# Tuning an antibody Fv against an S4 domain protein

The target was an RNA-binding S4 domain-containing protein from Bacillota: MKKVKIHTPFIKLNQLLKWTNAAESGAAANHMIAEGRVKVNGQPELRKGRKIYPGDTVEVDQAESFLVE

The starting Fv had these VH and VL sequences: VH: EVQLVESGGGLVQPDGSLRLSCAVSGYTVSEENVINWIRQTPGKGLEWVASVDDDGETYYNPSVKGRITISRDGSKNTFYLQMNSLRAEDTAVYYCAKTEDIEGLEWFGVWGQGTLVTVSS VL: DIQLTQSPSSLSASVGDRVTITCRASKSISYSGRNFLNWYQQKPGRAPKLLIYAASTLQSGVPSRFSGSGSGTHFTLTISSLQPEDFATYYCQQSLDEVPTFGQGTKVEIK

Backbone model:
């Protein structure tokens, strides 16, 4: 599990995926989320604008996991 | 001081289209702007419709997905709500509103006066 | 979506009365010690105006007779001594989720 420090009170899910390079672009992040490849706190998330706060966990393709801090 | 003015409301037939405008003044495009459309009906109250954030990314209430598009012009002083395939339940006063925040605690801090959209049967 | 249910839907009260309005969320809107609940006042023919953010923090310029409290799924707005200008409809609104949602409103009428 990778730890990711954000410098804002939250980050939107699509922005997090772009910023961590889990997606190569905003469009790729949006497609990845819409395809059901992303979980937040263990639950599938289809909303690209889901707010991610410190303490949330994000998982991509059941492989790469981030703990946001 | 930021001010928002809506326009473009009116009477439209079912399955018709209408474009609403939100003119923003007292603000520069270099400042962060999250602009929202929020509608109000006597029966359903206040309902958030769509937003566009400072990066130009758009977000929609699932209830309007596929029929409504939010956009902004190149100067970023005018925001639009394109509404297609209109239904009676889209009859409402439409407000544009600016998101404000303190440390991620967000609210709608600046509102226009609203523009009425009536979808006649 | 996080649903907000206000009670009562309407009330009539006299000038000077203490008025309490409740807002119940379908899921907790408290996170990391913060409450993502706002209160708005709306007078007829006007847009809503923010009164309180973070459940209990008064917006600048809002009279001190307004107060808010609560956490989790239960929140209250209190007007300690109702004034004639407080005749309005009051809305709670959550800002935790991507889709912000509003309560159905509480209409306060002066008896």
């Amino acid at each position: 599990m990778k730890k990711v420090k954000i410098h804002t009170p939250f980050i939107k899910l699509n922005q997090l995926l772009k910023w961590t390079n889990a997606a190569e672009s905003g469009a790729a992040a949006n497609h990845m989320i819409a395809e059901g490849r992303v979980k937040v706190n263990g639950q599938p998330e289809l909303r690209k604008g889901r707010k991610i706060y410190p303490g949330d966990t994000v998982e991509v393709d059941q492989a790469e996991s981030f703990l946001v801090e | 001081e930021v001010q928002l003015v809506e326009s473009g409301g009116g009477l439209v037939q079912p399955d018709g289209s209408l474009r609403l405008s939100c003119a923003v003044s007292g603000y520069t495009v270099s400042e962060e702007n999250v602009i929202n459309w929020i509608r109000q009906t006597p029966g359903k109250g206040l309902e958030w419709v769509a937003s566009v954030d400072d990066d130009g990314e758009t977000y929609y209430n699932p209830s309007v997905k596929g029929r409504i598009t939010i956009s902004r012009d190149g100067s970023k002083n005018t925001f639009y709500l394109q509404m297609n395939s209109l239904r009676a339940e889209d009859t409402a006063v439409y407000y544009c509103a600016k998101t404000e925040d303190i440390e991620g605690l967000e609210w709608f801090g600046v509102w226009g006066q609203g523009t009425l959209v009536t979808v006649s049967s | 979506d996080i649903q907000l249910t206000q009670s009562p839907s309407s009330l009539s009260a006299s000038v000077g009365d203490r008025v309490t309005i409740t807002c119940r969320a379908s899921k907790s809107i408290s996170y990391s010690g913060r409450n993502f609940l706002n209160w708005y006042q709306q007078k007829p023919g006007r847009a809503p105006k923010l009164l309180i953010y973070a459940a209990s923090t008064l917006q600048s310029g809002v009279p001190s007779r307004f107060s808010g409290s609560g956490s989790g799924t239960h929140f209250t707005l209190t007007i300690s001594s109702l004034q004639p200008e407080d005749f309005a409809t009051y809305y709670c609104q959550q800002s935790l989720d991507e889709v912000p949602t509003f309560g159905q409103g509480t209409k306060v009428e002066i008896k």

## The site

The site consisted mostly of target loops. It offered a basic patch of Lys12, Arg47, Lys48, Arg50 and Lys51 around Gly49, the rings of Pro9, Phe10, Tyr53 and Pro54, and the helical residues Asn14 and Asn30. The starting Fv met the positive charges with acidic side chains and gathered its light-chain loops around Tyr53.

Binder residues are marked VH or VL, unmarked residues belong to the target, and numbering runs sequentially along each chain. All structures and outcomes here came from computational prediction, and none from experiment. Each variant was made from, and compared with, the best design so far, called the reference.

## CDR-H3 and the light-chain loops

The short version for VH E103K + G104A: likely worse binding. VH Glu103 had only grazed Pro9, and VH Gly104 had grazed Pro9 and Phe10. The variant could not be placed reliably on the target. A positive charge near a basic surface could have been responsible, as could the loss of glycine's flexibility, but the mutations were not tested separately.

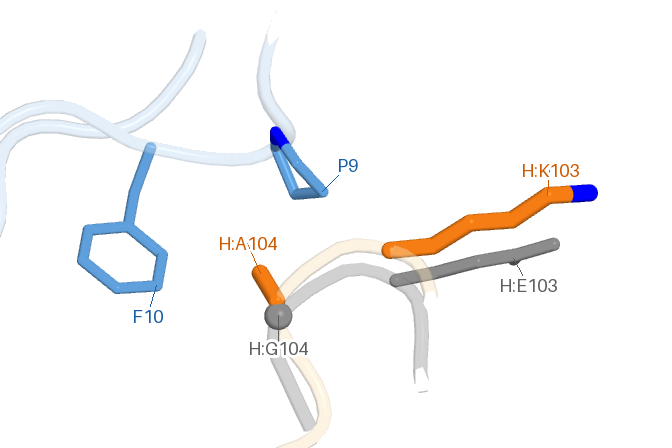
VH E103K + G104A near Pro9 and Phe10, with old side chains in gray, new ones in orange and target residues in blue. Throughout, dashed lines are the polar contacts of just the one model drawn; the text counts only contacts that most of the models share.

With VH E103I + VL D97W, the binder was predicted to hold the target less tightly. VL Asp97 had formed a salt bridge with Arg47, which tryptophan cannot make, and the variant had no dependable binding geometry. Both mutations removed a negative charge, a plausible cost against this site, though neither could be blamed alone.

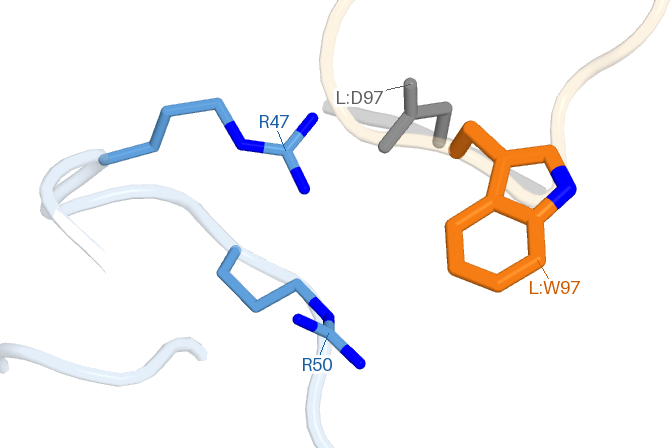
VL D97W beside Arg47 and Arg50, with the variant laid onto the earlier design's pose.

VL F36Y was predicted to be unfavorable for binding. VL Phe36 had packed against Tyr53, and tyrosine kept that ring while adding only a hydroxyl. The variant's placement nevertheless became uncertain, and the contacts did not show why.

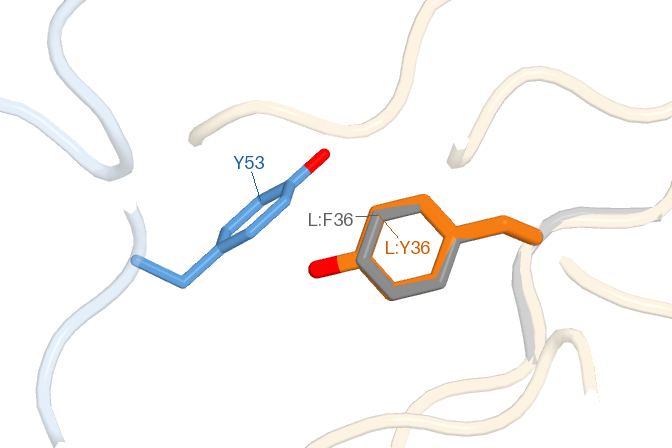
VL F36Y beside Tyr53, with the variant laid onto the earlier design's pose.

The short version for VL F36L: likely no change. Leucine only brushed Tyr53, where phenylalanine had packed against it. Close ring packing at this position therefore seemed dispensable in the starting design.

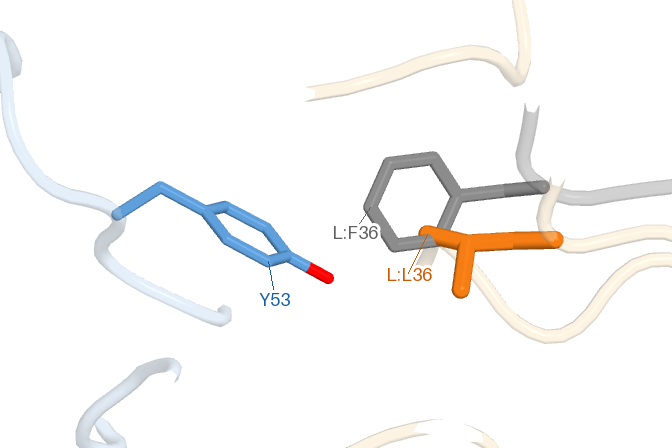
VL F36L beside Tyr53.

With VL S95R, the binder appeared in the model to bind about as tightly. VL Ser95 had made a backbone hydrogen bond with Lys51. The variant adopted a different pose, in which that bond was absent and the arginine's positive charge lay near Lys51. The contacts did not explain why this carried no apparent cost, and the starting design remained the reference.

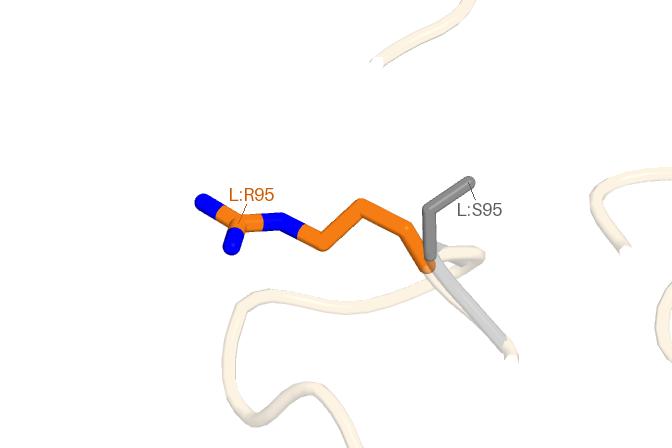
VL S95R, with the old binder laid onto the new pose and no target residue close enough to be drawn.

## The surfaces around Lys48 and Tyr53

VH T58D + VL Y31H was favorable for predicted binding and became the reference. VH Asp58 kept the threonine's backbone hydrogen bond with Lys48 and added a salt bridge to the same lysine. VL His31 still packed against Tyr53, but lacked the tyrosine's hydrogen bonds to Asp56 and the Pro54 backbone. The new charge pair was an appealing explanation, although the gain could be assigned only to the two mutations together.

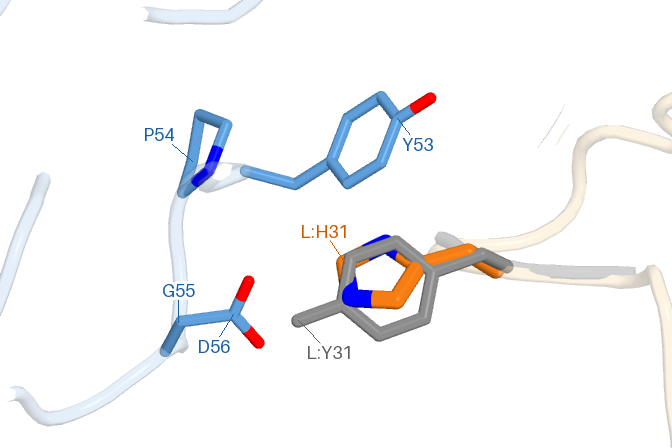
VL Y31H among Tyr53, Pro54, Gly55 and Asp56.

The short version for VL E98P: likely much worse binding. VL Glu98 had lain against Arg47 and Gly49, and with proline no reliable complex emerged. Proline removed a negative charge from the basic patch and restricted the backbone of CDR-L3, either of which might have disrupted the fit.

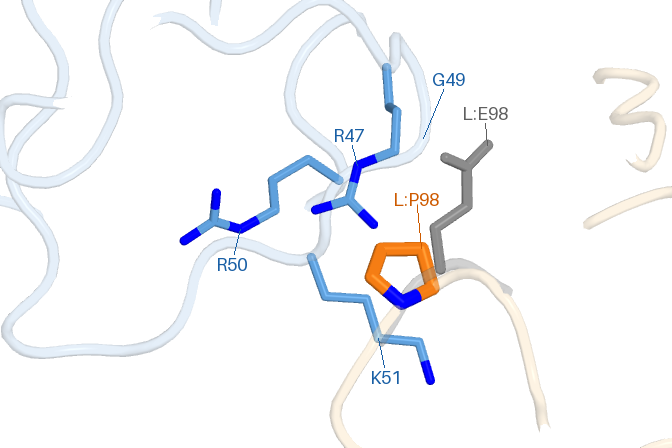
VL E98P near Arg47, Gly49, Arg50 and Lys51, with the variant laid onto the earlier design's pose.

With VH E57P, the binder was expected to bind less tightly. VH Glu57 had hydrogen-bonded to Asn30 while packing against Lys48 and forming a salt bridge with it. Proline could supply neither polar interaction and may also have bent CDR-H2. The variant's position on the target was left unresolved.

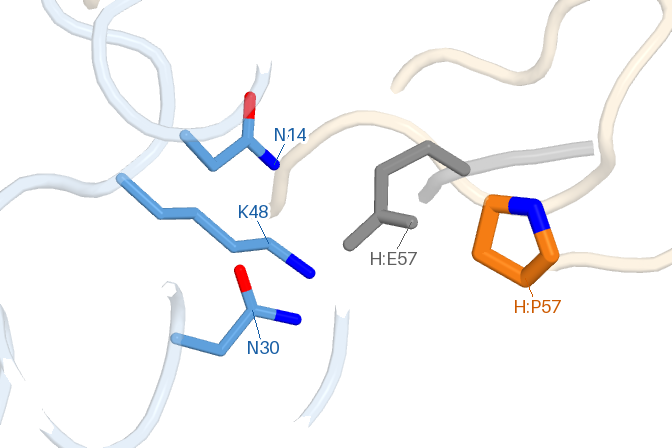
VH E57P near Asn14, Asn30 and Lys48, with the variant laid onto the earlier design's pose.

VL H31Y + F36I was roughly neutral for predicted binding and was not kept. The restored VL Tyr31 packed against Tyr53 as histidine had, while VL Ile36, like leucine earlier, made only glancing contact. Across the interface, VH Asp58 lost its salt bridge with Lys48. VH Asp53 regained a salt bridge with Lys12 that the starting design had made, and VH Asp55 gained a hydrogen bond to Gln15. These gains and losses may have offset one another.

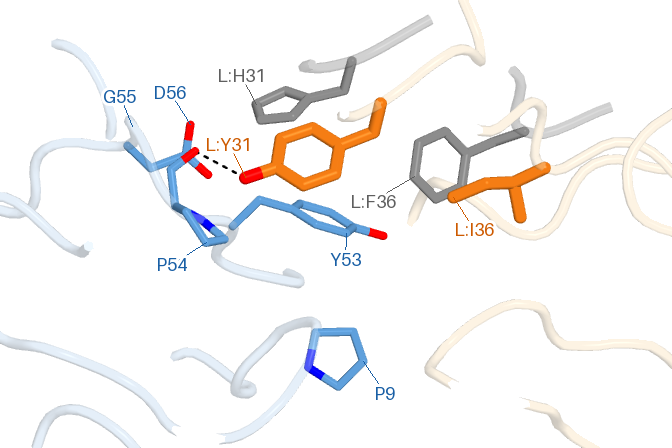
VL H31Y + F36I with Pro9, Tyr53, Pro54, Gly55 and Asp56.

The short version for VH V29S: likely no change, so the reference stood. Neither valine nor serine made lasting contact with the target from this CDR-H1 position. The VH Asp53–Lys12 and VH Asp55–Gln15 interactions appeared again without a predicted benefit, which suggested that they counted for little.

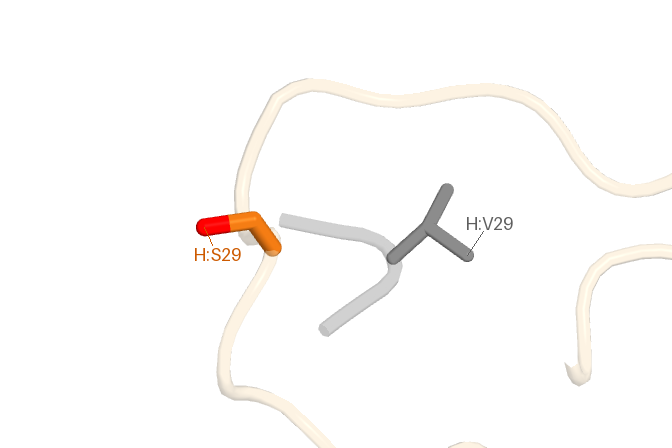
VH V29S, with the old binder laid onto the new pose and no target residue within drawing range.

## CDR-L3 along the target's loop

With VL E98D, the binder was predicted to bind more tightly, and this variant became the reference. Aspartate kept the glutamate's packing against Arg47 and Gly49, added packing against Arg50 and formed a salt bridge with Arg47. Since the charge was unchanged, the gain probably came from geometry: a side chain shorter by one methylene seemed to place its carboxylate better.

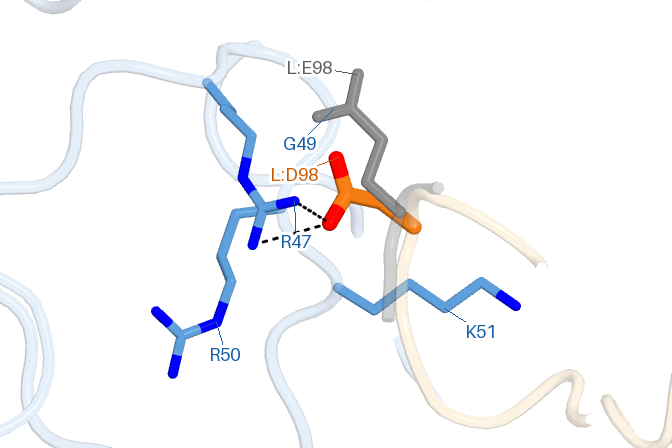
VL E98D among Arg47, Gly49, Arg50 and Lys51.

VL L96H was computed to be favorable for binding and was carried forward. Like leucine, histidine packed against Tyr53 and made a backbone hydrogen bond with it. Elsewhere, VL Arg34 came to rest against Pro9, and the VH Asp53 and VH Asp55 interactions returned. A flat imidazole may have suited the tyrosine ring better, or the loops may have settled differently, but the local contacts alone did not account for the gain.

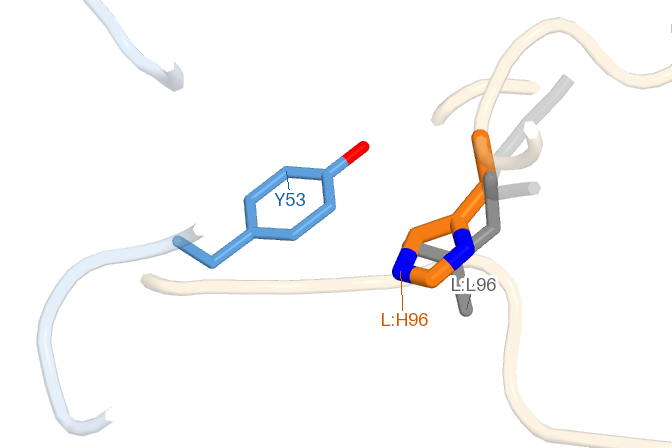
VL L96H beside Tyr53.

## The aromatic residues of CDR-H2 and CDR-L1

The short version for VH Y59D: likely far worse binding. VH Tyr59 had packed against Lys12, Lys48 and Gly49 and hydrogen-bonded to Asn14. With aspartate, the model found no convincing placement. Although an acid might seem well matched to the lysines, it probably could not replace a broad ring lying against their hydrocarbon stems and the exposed glycine backbone.

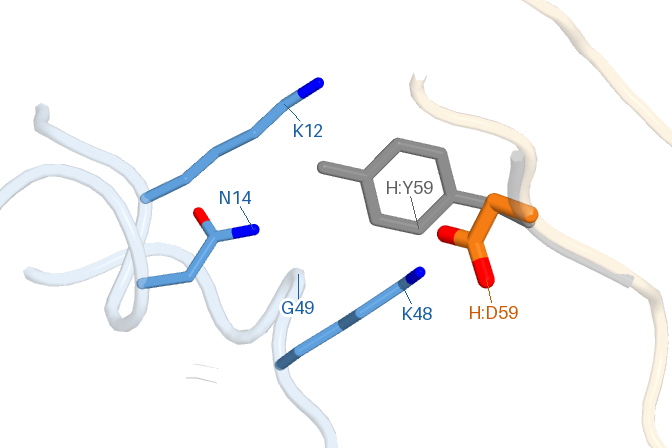
VH Y59D near Lys12, Asn14, Lys48 and Gly49, with the variant laid onto the earlier design's pose.

With VH Y59Q, the binder was predicted to bind much less tightly. Glutamine is longer than aspartate, uncharged and able to form hydrogen bonds, yet it too left the complex poorly defined. Together the two substitutions pointed to the tyrosine's shape and reach as the missing features, though they did not separate the ring's contribution from the hydroxyl's.

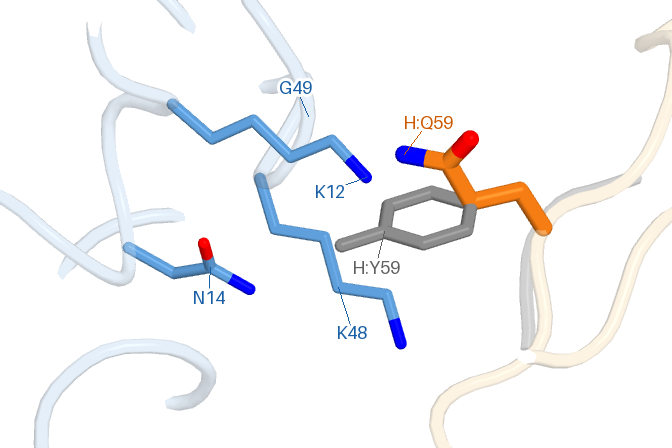
VH Y59Q near Lys12, Asn14, Lys48 and Gly49, with the variant laid onto the earlier design's pose.

VL F36Y, tried again on the current reference, was favorable for predicted binding and was kept. Tyrosine packed against Tyr53 as phenylalanine had, while the VH Asp53 and VH Asp55 interactions disappeared, so the contacts offered no clear reason for the gain. The same mutation had been predicted to weaken the starting design. Its effect apparently depended on the intervening mutations, perhaps those that placed VL His31 and VL His96 against the same target tyrosine.

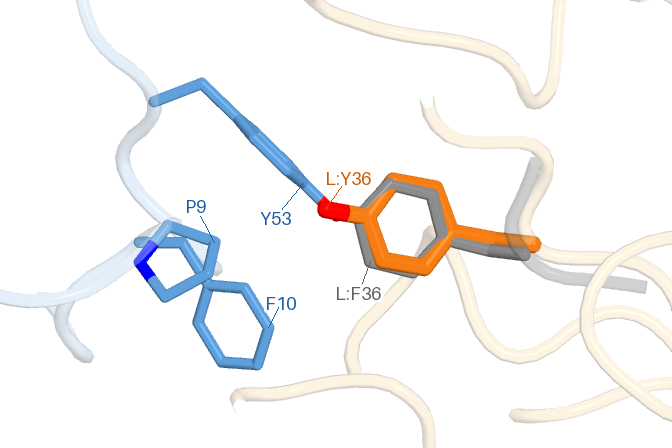
VL F36Y with Pro9, Phe10 and Tyr53.

## What the target wants from a binder

The best design carried VH T58D with VL Y31H + F36Y + L96H + E98D. It had a confidently modelled interface and far better predicted binding than the start.

Its sequences were: VH: EVQLVESGGGLVQPDGSLRLSCAVSGYTVSEENVINWIRQTPGKGLEWVASVDDDGEDYYNPSVKGRITISRDGSKNTFYLQMNSLRAEDTAVYYCAKTEDIEGLEWFGVWGQGTLVTVSS VL: DIQLTQSPSSLSASVGDRVTITCRASKSISHSGRNYLNWYQQKPGRAPKLLIYAASTLQSGVPSRFSGSGSGTHFTLTISSLQPEDFATYYCQQSHDDVPTFGQGTKVEIK

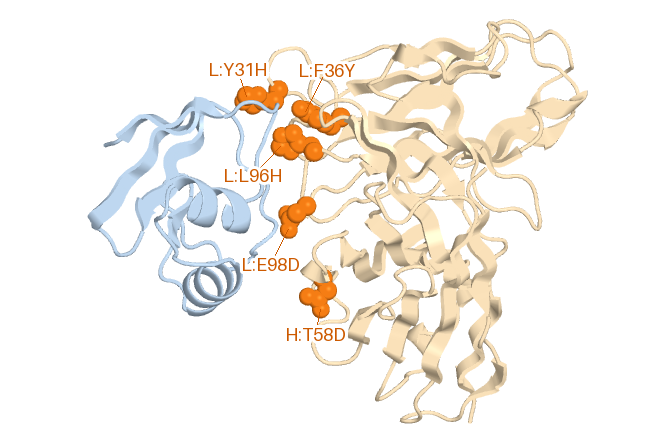
The final complex, with the target in pale blue, the binder in pale orange and side chains that differ from the start as orange spheres.

The predictions favored well-placed acids against the basic patch. VH Glu57 and VH Asp58 paired with Lys48, VH Glu106 with Lys51, and VL Asp98 with Arg47, where the shorter acid was preferred. Among these charges, VH 59 called for tyrosine, which covered Lys12, Lys48 and Gly49 and reached Asn14.

Around Tyr53, the favored arrangement was a cluster of rings: VL His31, VL Tyr36 and VL His96. Backbone hydrogen bonds from VL Ser95 to Lys51 and from VL His96 to Tyr53 accompanied it, and VL Arg34 rested on Pro9. VL 36 also tolerated aliphatic residues in earlier designs, and tyrosine there helped in only one of the two backgrounds tested.

The predictions argued against replacing VH Tyr59 with a smaller polar residue and against proline at VH 57 or VL 98. Less decisively, they discouraged the paired mutations that removed the acid at VH 103 together with VH Gly104 or VL Asp97.